# Side-chain replacements in a minibinder against an Immunity protein 63 domain-containing protein

Target sequence: MDLYHTTDMDGVSELNPDEARMEQLIAQLDMPHFEEADHPDLSLVHDPSGWTLTLYPSGIVTYENLEDEDDQPRFMTGILRAKALQLWKSLARGDIEGLNGLPWLRDEV

Starting binder sequence: LRKIYRRLKSIARLSSEQADTPEIYDAFERLYDKLEERIEESGSPELREAFDFYYARFRARRAEFEAELAAAQ

Computed backbone of the complex, before any changes:
């Protein structure tokens, strides 16, 4: 089995959460008082590869590799919560090839 | 180097808090193996030293887990 883990807005990590738990975590992005949190984002890491999807309340999703020092994060905007869950499920399954094929944007400084 | 170091610390924390079956320990062992390869590729003595520190702690916990499992039989 591949390990994956989520980290919530309080920095609490959880190993291999199932779909229902992922939905609960994602729903936290819409809680009324989260604007007071220091970390308004949630992440899921596919541990064998280091690829990470981070979700923001704004609908921005970033995709980056935690083990590649030169990796510039990719992003998409306007991602609804149902789509964010699908992306997390794909990463949890280790579908890196599928995720890499999505129309990610990069900051071009 | 900072990403690899953060990754190493994250794996160490997860394994210390959540490894509780032989299958999960085996999966973490594979993660440590892959991370070691990346550290070798980096050539960083600082990362090697950090890896050795965290991996030794993981091995000690795994040995303790295996001893407890054997004693429960």
């Amino acid at each position: 089995m591949d390990l994956y883990h989520t980290t919530d807005m309080d920095g609490v990590s959880e190993l291999n959460p199932d779909e229902a738990r992922m939905e609960q975590l994602i729903a936290q992005l819409d809680m009324p008082h989260f604007e007071e949190a220091d970390h308004p984002d949630l992440s899921l890491v596919h541990d064998p590869s280091g690829w990470t999807l981070t979700l923001y309340p704004s609908g921005i999703v970033t995709y980056e590799n935690l083990e590649d020092e030169d990796d510039q994060p990719r992003f998409m905007t306007g991602i609804l919560r149902a789509k964010a869950l699908q992306l997390w499920k794909s990463l949890a399954r280790g579908d890196i090839e599928g995720l890499n094929g999505l129309p990610w944007l990069r900051d071009e400084v | 180097l900072r990403k690899i170091y953060r990754r190493l610390k994250s794996i160490a924390r997860l394994s210390s808090e959540q490894a509780d079956t032989p299958e999960i320990y085996d999966a973490f062992e594979r993660l440590y193996d892959k991370l070691e390869e990346r550290i070798e590729e980096s050539g960083s003595p600082e990362l090697r030293e950090a890896f050795d520190f965290y991996y030794a702690r993981f091995r000690a916990r795994r040995a303790e887990f295996e001893a407890e499992l054997a004693a429960a039989q």

The target was an Immunity protein 63 domain-containing protein from Verrucomicrobiota, or possibly one domain of it. The site included an acidic loop running from Leu66 to Asp71, a loop carrying Asp47 and Pro48, and a patch formed by Leu3 and the strand residues His5, Ser13, Glu14 and Leu15. The 73-residue binder met this surface with its N-terminus and first two helices.

All structures and binding outcomes were computed, and none was measured in an experiment.

## Round 1: L1Y

Leu1, at the binder's N-terminus, hydrogen-bonded through its backbone to target Glu69. Against the parent sequence, L1Y roughly tied on predicted binding and was not kept. Tyr1 made the same bond, probably because a backbone contact depends little on the side chain.

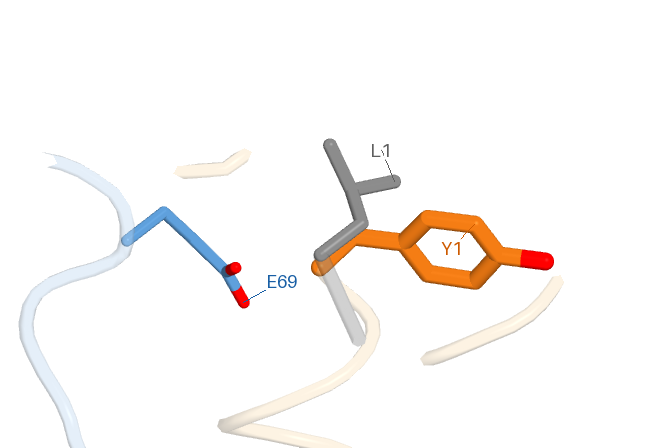
L1Y beside target Glu69, with the old side chain in gray, the new one in orange and target residues in blue. In every panel, a dashed line is a polar contact in that particular model; the text follows the consensus of the predictions, so the two can differ.

## Round 2: R7N

Arg7, in binder helix 1, lay against target Asp47 and Glu67, formed salt bridges with both and hydrogen-bonded to the Asp47 backbone. With R7N logged, predicted affinity worsened. The variant could not be placed reliably on the target, but a short, neutral asparagine would presumably be unable to link the acidic loops.

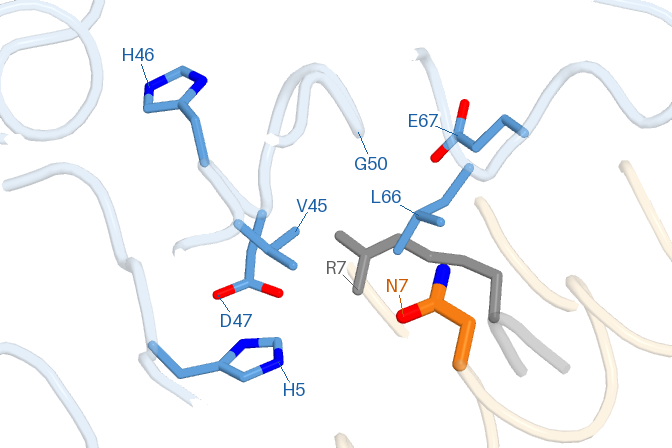
R7N with nearby target residues, including Asp47, Leu66 and Glu67.

## Round 3: L31V

Leu31, in binder helix 2, rested on target Asp47 and Pro48. Following L31V, the modelled complex showed impaired binding. Its geometry was uncertain, though valine is shorter and less suited to a helix, and may have filled the space poorly.

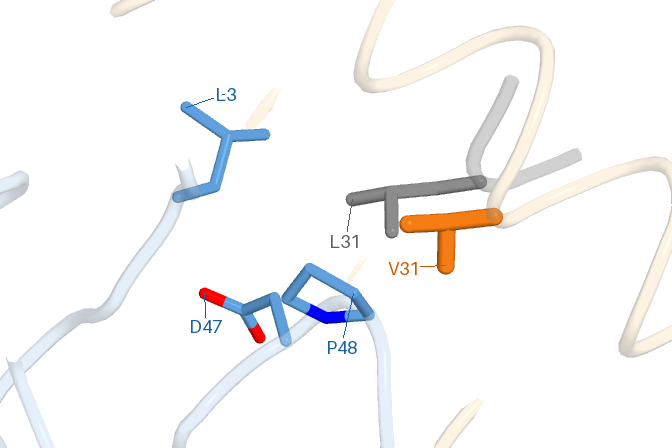
L31V with target Leu3, Asp47 and Pro48.

## Round 4: L31F

This replacement put an aromatic ring where binder Leu31 met target Asp47 and Pro48. The L31F variant was predicted to engage the target far less strongly than the parent sequence did. No dependable arrangement emerged. Together with valine, the result suggested that this position needed leucine's shape as well as its hydrophobicity.

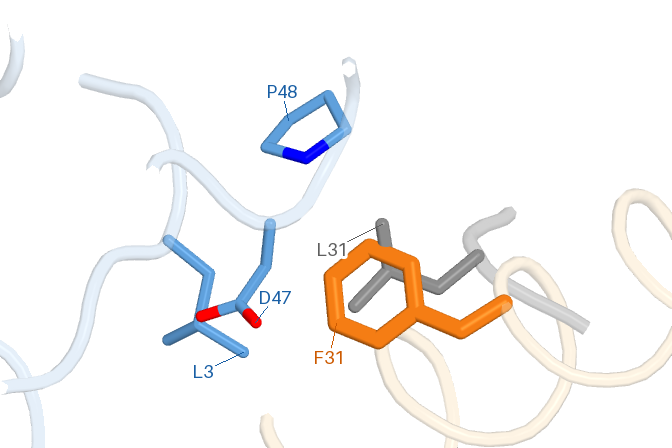
L31F with target Leu3, Asp47 and Pro48.

## Round 5: R30P

Arg30, in binder helix 2, only grazed target Met1. Given R30P, predicted binding rose, and the variant became the parent sequence.

Pro30 held no lasting contact with the target. Elsewhere, binder Lys34 came to rest on target Glu67, while binder Arg7 stopped packing against that residue but kept its salt bridge. Proline lacks a backbone amide hydrogen and usually disturbs a helix, so it may have shifted helix 2 in a way that happened to suit this surface.

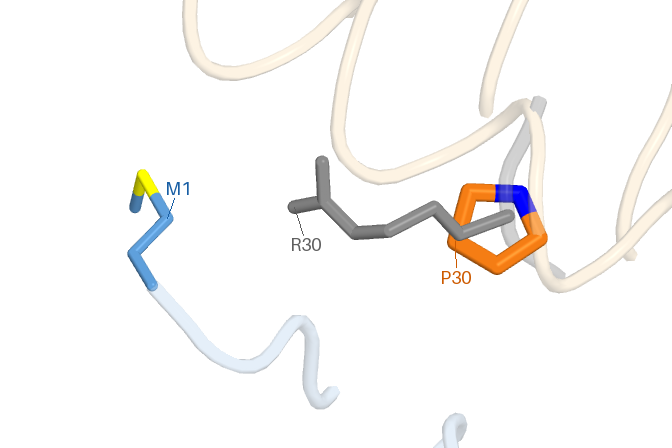
R30P beside target Met1.

## Round 6: S10D

Ser10, in binder helix 1, made marginal contact with target His5. For S10D, computed affinity was flagged as up, and the replacement joined R30P in the parent sequence. Asp10 had no consistent partner in this model, but binder Arg7 gained packing against target Leu66. An aspartate one turn from that arginine might have helped orient it, although the contacts did not establish this.

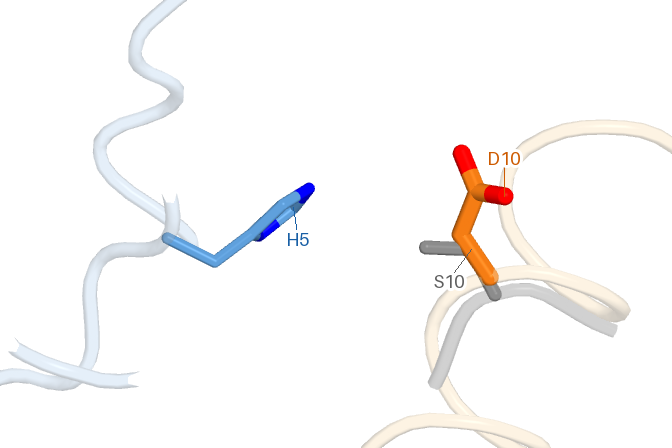
S10D beside target His5.

## Round 7: R2S

Arg2, at the start of binder helix 1, only brushed target Glu69 at this stage. Against the parent sequence, R2S came out about even on predicted binding, so arginine stayed. Ser2 made no persistent contact, suggesting that the charge at this position had contributed little despite the nearby acidic loop.

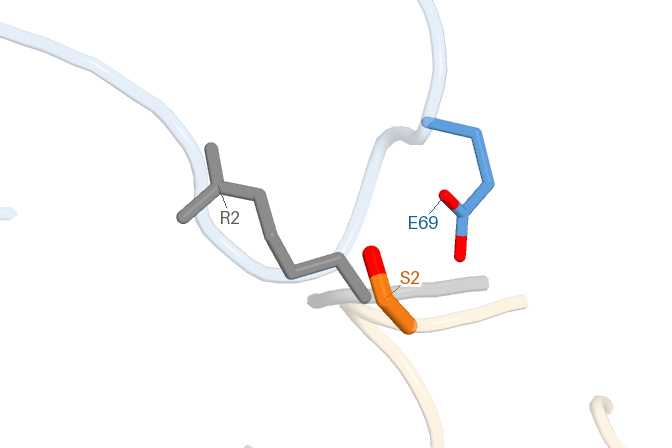
R2S beside target Glu69.

## Round 8: F28M

Phe28, in binder helix 2, sat against target Leu3 and Leu15. F28M was logged, and modelled affinity worsened. Met28 still reached both leucines, so the difference probably lay in the quality of packing, a flexible chain covering them less well than a broad, rigid ring.

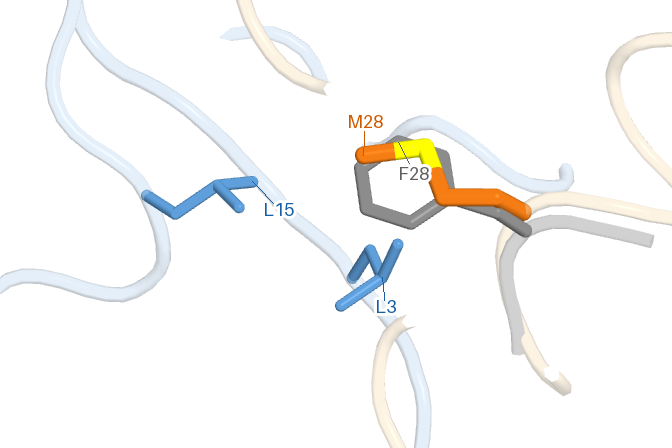
F28M with target Leu3 and Leu15.

## Round 9: I24E

Ile24, in binder helix 2, lightly touched target Met1, Leu3 and Leu15. Following I24E, the complex showed weaker predicted binding. Glu24 lay against target Leu15, which likely cost its carboxylate some hydration without offering an opposite charge in return.

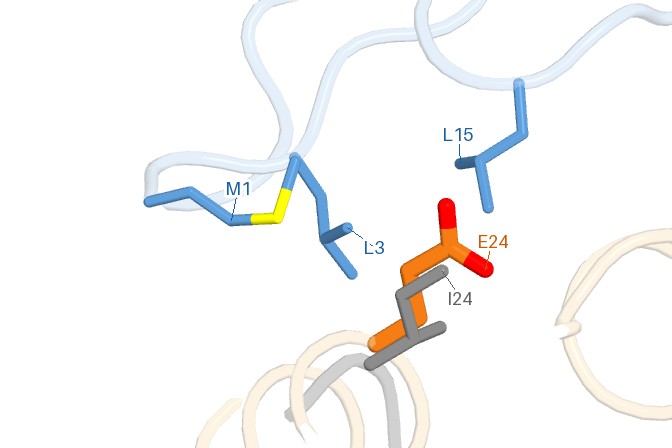
I24E with target Met1, Leu3 and Leu15.

## Round 10: R7K

Binder Arg7 now leaned on target Leu66, alongside its salt bridges to Asp47 and Glu67 and its hydrogen bond to the Asp47 backbone. In the prediction, the R7K variant engaged the target far less strongly than the parent sequence did.

Lys7 kept the salt bridges and hydrogen bond but lost the Leu66 contact. Target Glu69 lost its bonds to the backbone of binder Lys3 and Ile4, as well as a salt bridge to binder Arg38, although binder Lys34 gained one to target Glu67. Charge alone thus seemed insufficient. Arginine's longer reach and flat guanidinium group may have kept the binder aligned with the whole loop.

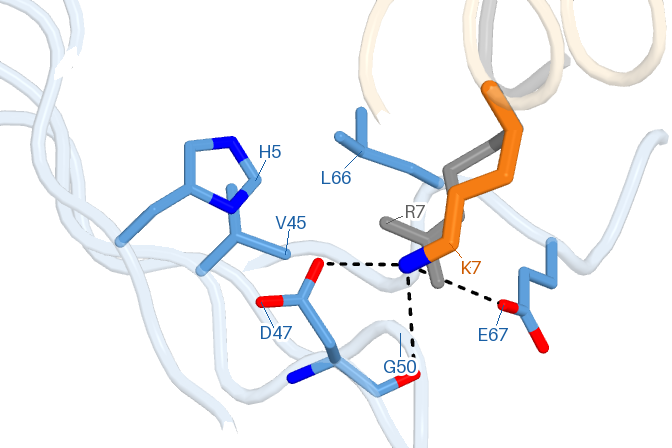
R7K with nearby target residues, including Asp47, Leu66 and Glu67.

## Round 11: L31S

In the parent sequence, binder Leu31 packed against target Asp47. Given L31S, computed binding dropped sharply. Ser31 hardly reached Asp47. Binder Arg38 lost its packing and salt bridge with target Glu67, and binder Gln18 came away from target Glu14, while binder Ile4 and Arg7 gained packing on target Glu69 and Glu67, respectively. As with valine and phenylalanine, a poor fit in the middle of the interface may have unsettled the binder's seating.

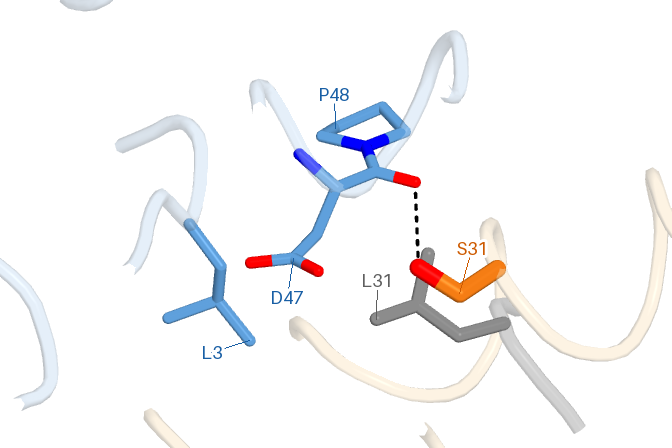
L31S with target Leu3, Asp47 and Pro48.

## Round 12: K3Y

Lys3, in binder helix 1, hydrogen-bonded to the backbone of target Asn65, Asp68 and Asp71. It also lay against target Leu66 and Glu69 and bonded to the latter through its own backbone. For K3Y, predicted affinity was flagged as far down.

Tyr3 instead touched target Leu66 and Glu67 and hydrogen-bonded to their backbone. A few contacts formed elsewhere, but target Glu69 lost its bonds to binder Ile4 and Arg38, and binder Arg7 left target Leu66. Lysine's ammonium group can gather several carbonyl oxygens around itself, an arrangement that a tyrosine hydroxyl probably could not reproduce.

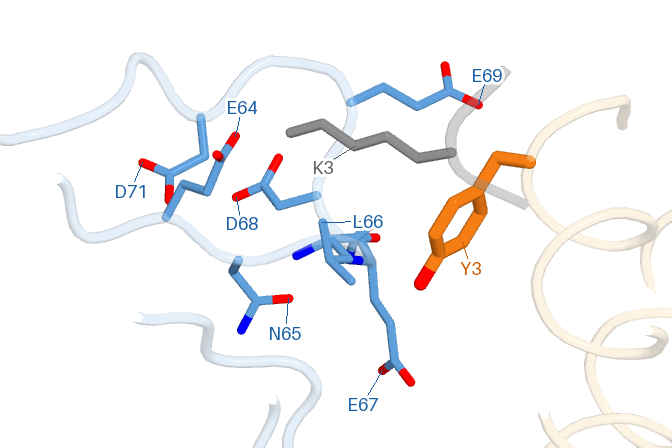
K3Y with target residues Glu64 through Glu69 and Asp71.

## Round 13: Q18S

Gln18, in binder helix 1, hydrogen-bonded to the backbone of target Ser13 and Leu15 and lay along Glu14 and Leu15. With Q18S logged, expected affinity worsened. Ser18 kept only the packing against Leu15, while binder Arg2 gained a backbone bond to target Glu69. Glutamine's amide can both donate to and accept from an exposed strand edge, and serine was probably too short to do the same.

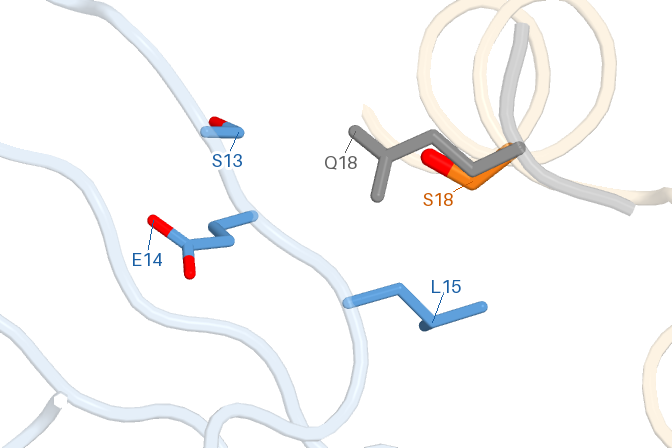
Q18S with target Ser13, Glu14 and Leu15.

## Round 14: F28V

This replacement put a small branched side chain where binder Phe28 covered target Leu3 and Leu15. Following F28V, the modelled complex showed severely impaired binding. Val28 just skimmed Leu3 and missed Leu15. Farther off, binder Lys3 lost its backbone bond to target Glu69, and binder Arg6 met target Leu66. Valine apparently lacked the reach that methionine had retained.

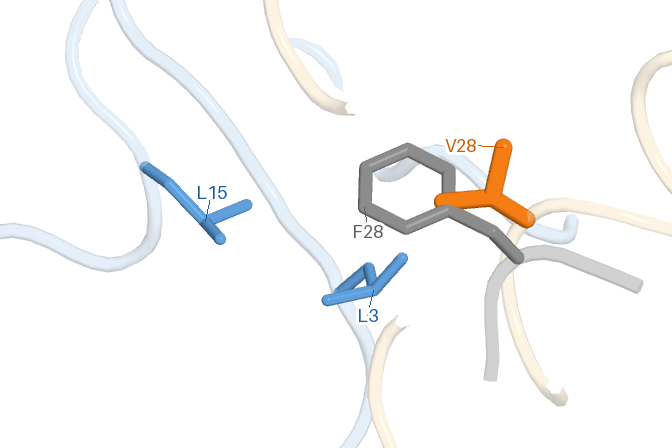
F28V with target Leu3 and Leu15.

## Round 15: K34M

Lys34, in binder helix 2, had rested against target Glu67 since R30P. The K34M variant was computed to engage the target much less strongly than the parent sequence did. Its placement was too uncertain to assign contacts. Methionine is similar in length but neutral, so the loss may have reflected weaker attraction to the acidic loop.

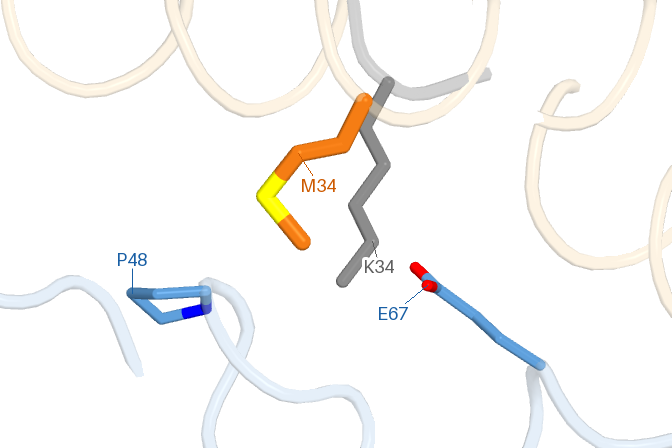
K34M with target Pro48 and Glu67.

## Round 16: F28T

Here threonine took the place of the binder's Phe28 ring against target Leu3 and Leu15. Given F28T, predicted binding fell steeply, and no trustworthy bound structure resulted. Threonine is about as small as valine and more polar, consistent with the leucines needing a large nonpolar partner.

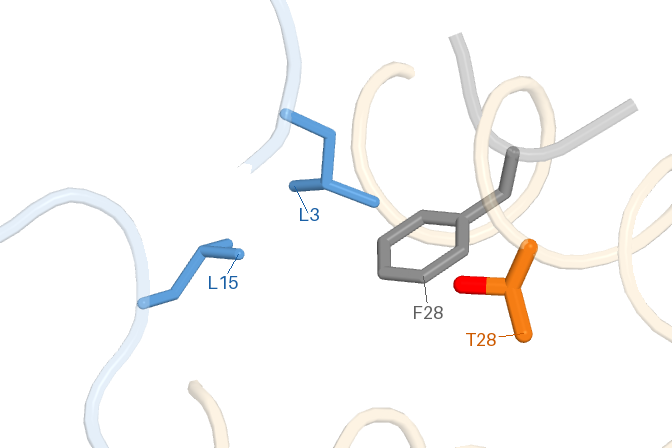
F28T with target Leu3 and Leu15.

## Round 17: S16L

Ser16, in binder helix 1, had no regular contact with the target. For S16L, modelled affinity was flagged as up, and the replacement was carried forward with S10D and R30P. Leu16 also stayed clear of the target, although binder Arg6 gained packing against target Leu66. The contacts offered no direct explanation. Leucine favors helices more than serine does and may have steadied helix 1.

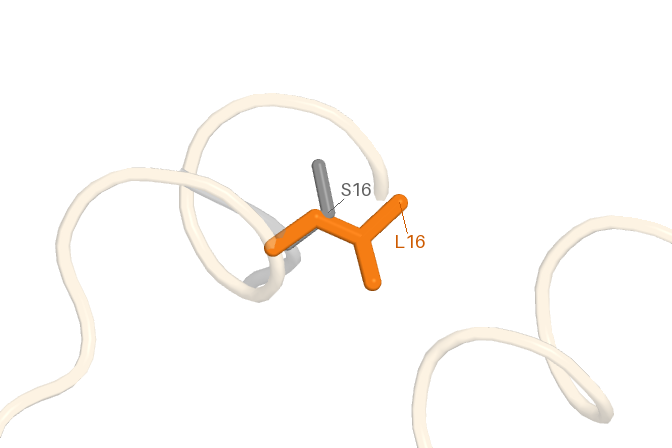
S16L, with no target residue near enough to be drawn.

## Round 18: I4Y

Ile4, in the first turn of binder helix 1, hydrogen-bonded through its backbone to target Glu69. The entry for I4Y showed predicted affinity far down.

Tyr4 had no stable target contact, and neighboring Lys3 lost its hydrogen bonds to target Asn65, Glu69 and Asp71. New contacts from binder Leu31 to target Pro48 and from binder Lys34 to target Glu67 did not appear to compensate. The bulkier ring may have displaced the start of the helix, so the side chain could matter even where only the backbone met the target.

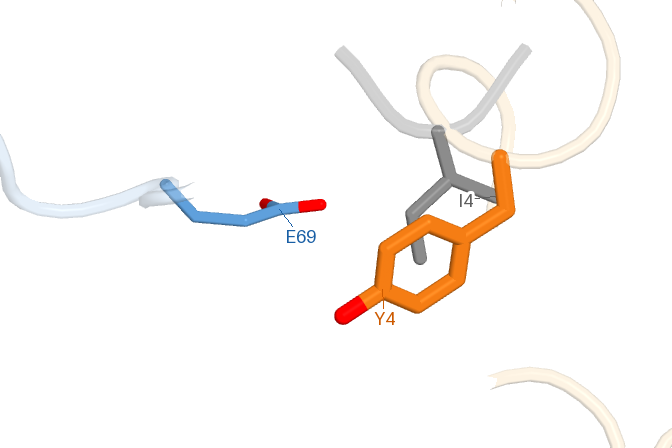
I4Y beside target Glu69.

## Round 19: R6H

Arg6, in binder helix 1, lay against target Leu66. Against the parent sequence, R6H lost heavily on predicted binding. His6 made no sustained contact, and binder Lys3 lost its packing on target Leu66 and its hydrogen bonds to Asn65 and Glu69. The shorter, mostly neutral histidine probably could not brace the loop around Lys3 as arginine had.

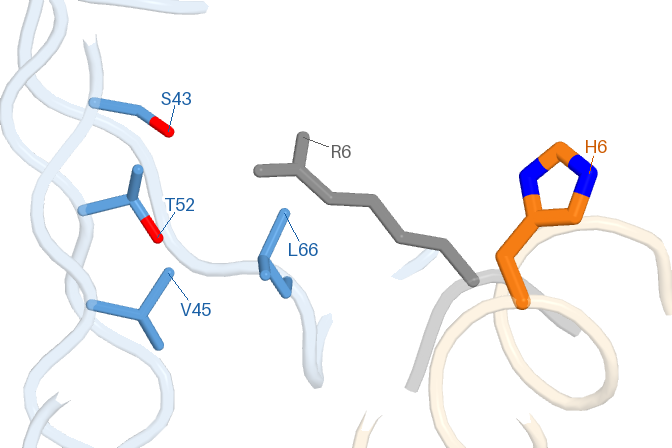
R6H with target Ser43, Val45, Thr52 and Leu66.

## The resulting design

The best design of the series was S10D/S16L/R30P. It ranked far above the start in predicted binding, and its interface was modelled with confidence.

Final binder sequence: LRKIYRRLKDIARLSLEQADTPEIYDAFEPLYDKLEERIEESGSPELREAFDFYYARFRARRAEFEAELAAAQ

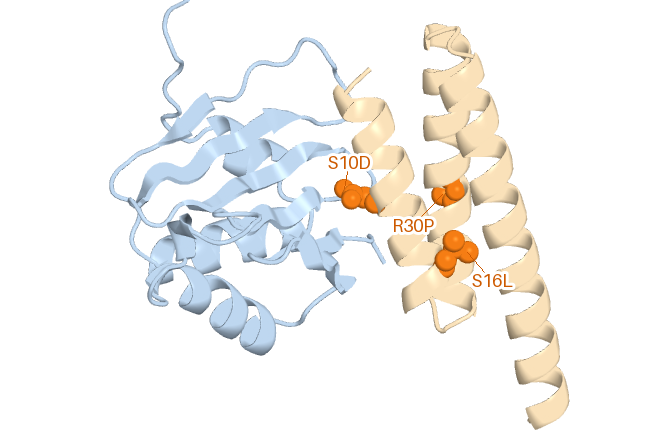
The whole final complex, with the target in pale blue, the binder in pale orange and the side chains that differ from the start as orange spheres.

Of the replaced binder residues, only Asp10 touched the target in the final model, where it lay against His5. The predicted gains therefore seemed largely indirect, perhaps arising from how the helices presented their other side chains.

## What the predictions favored

At the target's acidic loops, the predictions favored positive side chains of particular shapes. The binder did best with lysine at position 3 to bond to the loop backbone, arginine at 6 against target Leu66, arginine at 7 to bridge target Asp47 and Glu67, and lysine at 34 near the same acidic surface. Binder Arg38 also formed salt bridges there but was never varied. Isoleucine at 4 preserved the backbone bond to target Glu69.

Across the rest of the site, they favored leucine at binder position 31 against target Asp47, phenylalanine at 28 over target Leu3 and Leu15, a nonpolar residue such as isoleucine at 24, and glutamine at 18 along the strand backbone. Binder Leu14 and Ala27 added packing that went untested. Positions 1 and 2 tolerated the replacements tried, and the gains came from aspartate at 10, leucine at 16 and proline at 30, all at or beyond the rim of the interface.

The predictions argued against removing positive charge at binder positions 3, 6, 7 or 34, and against treating lysine as equivalent to arginine at 7. They also disfavored aromatic bulk at 4 or 31, small side chains at 18, 28 or 31, and a carboxylate at 24 beside the target's leucines.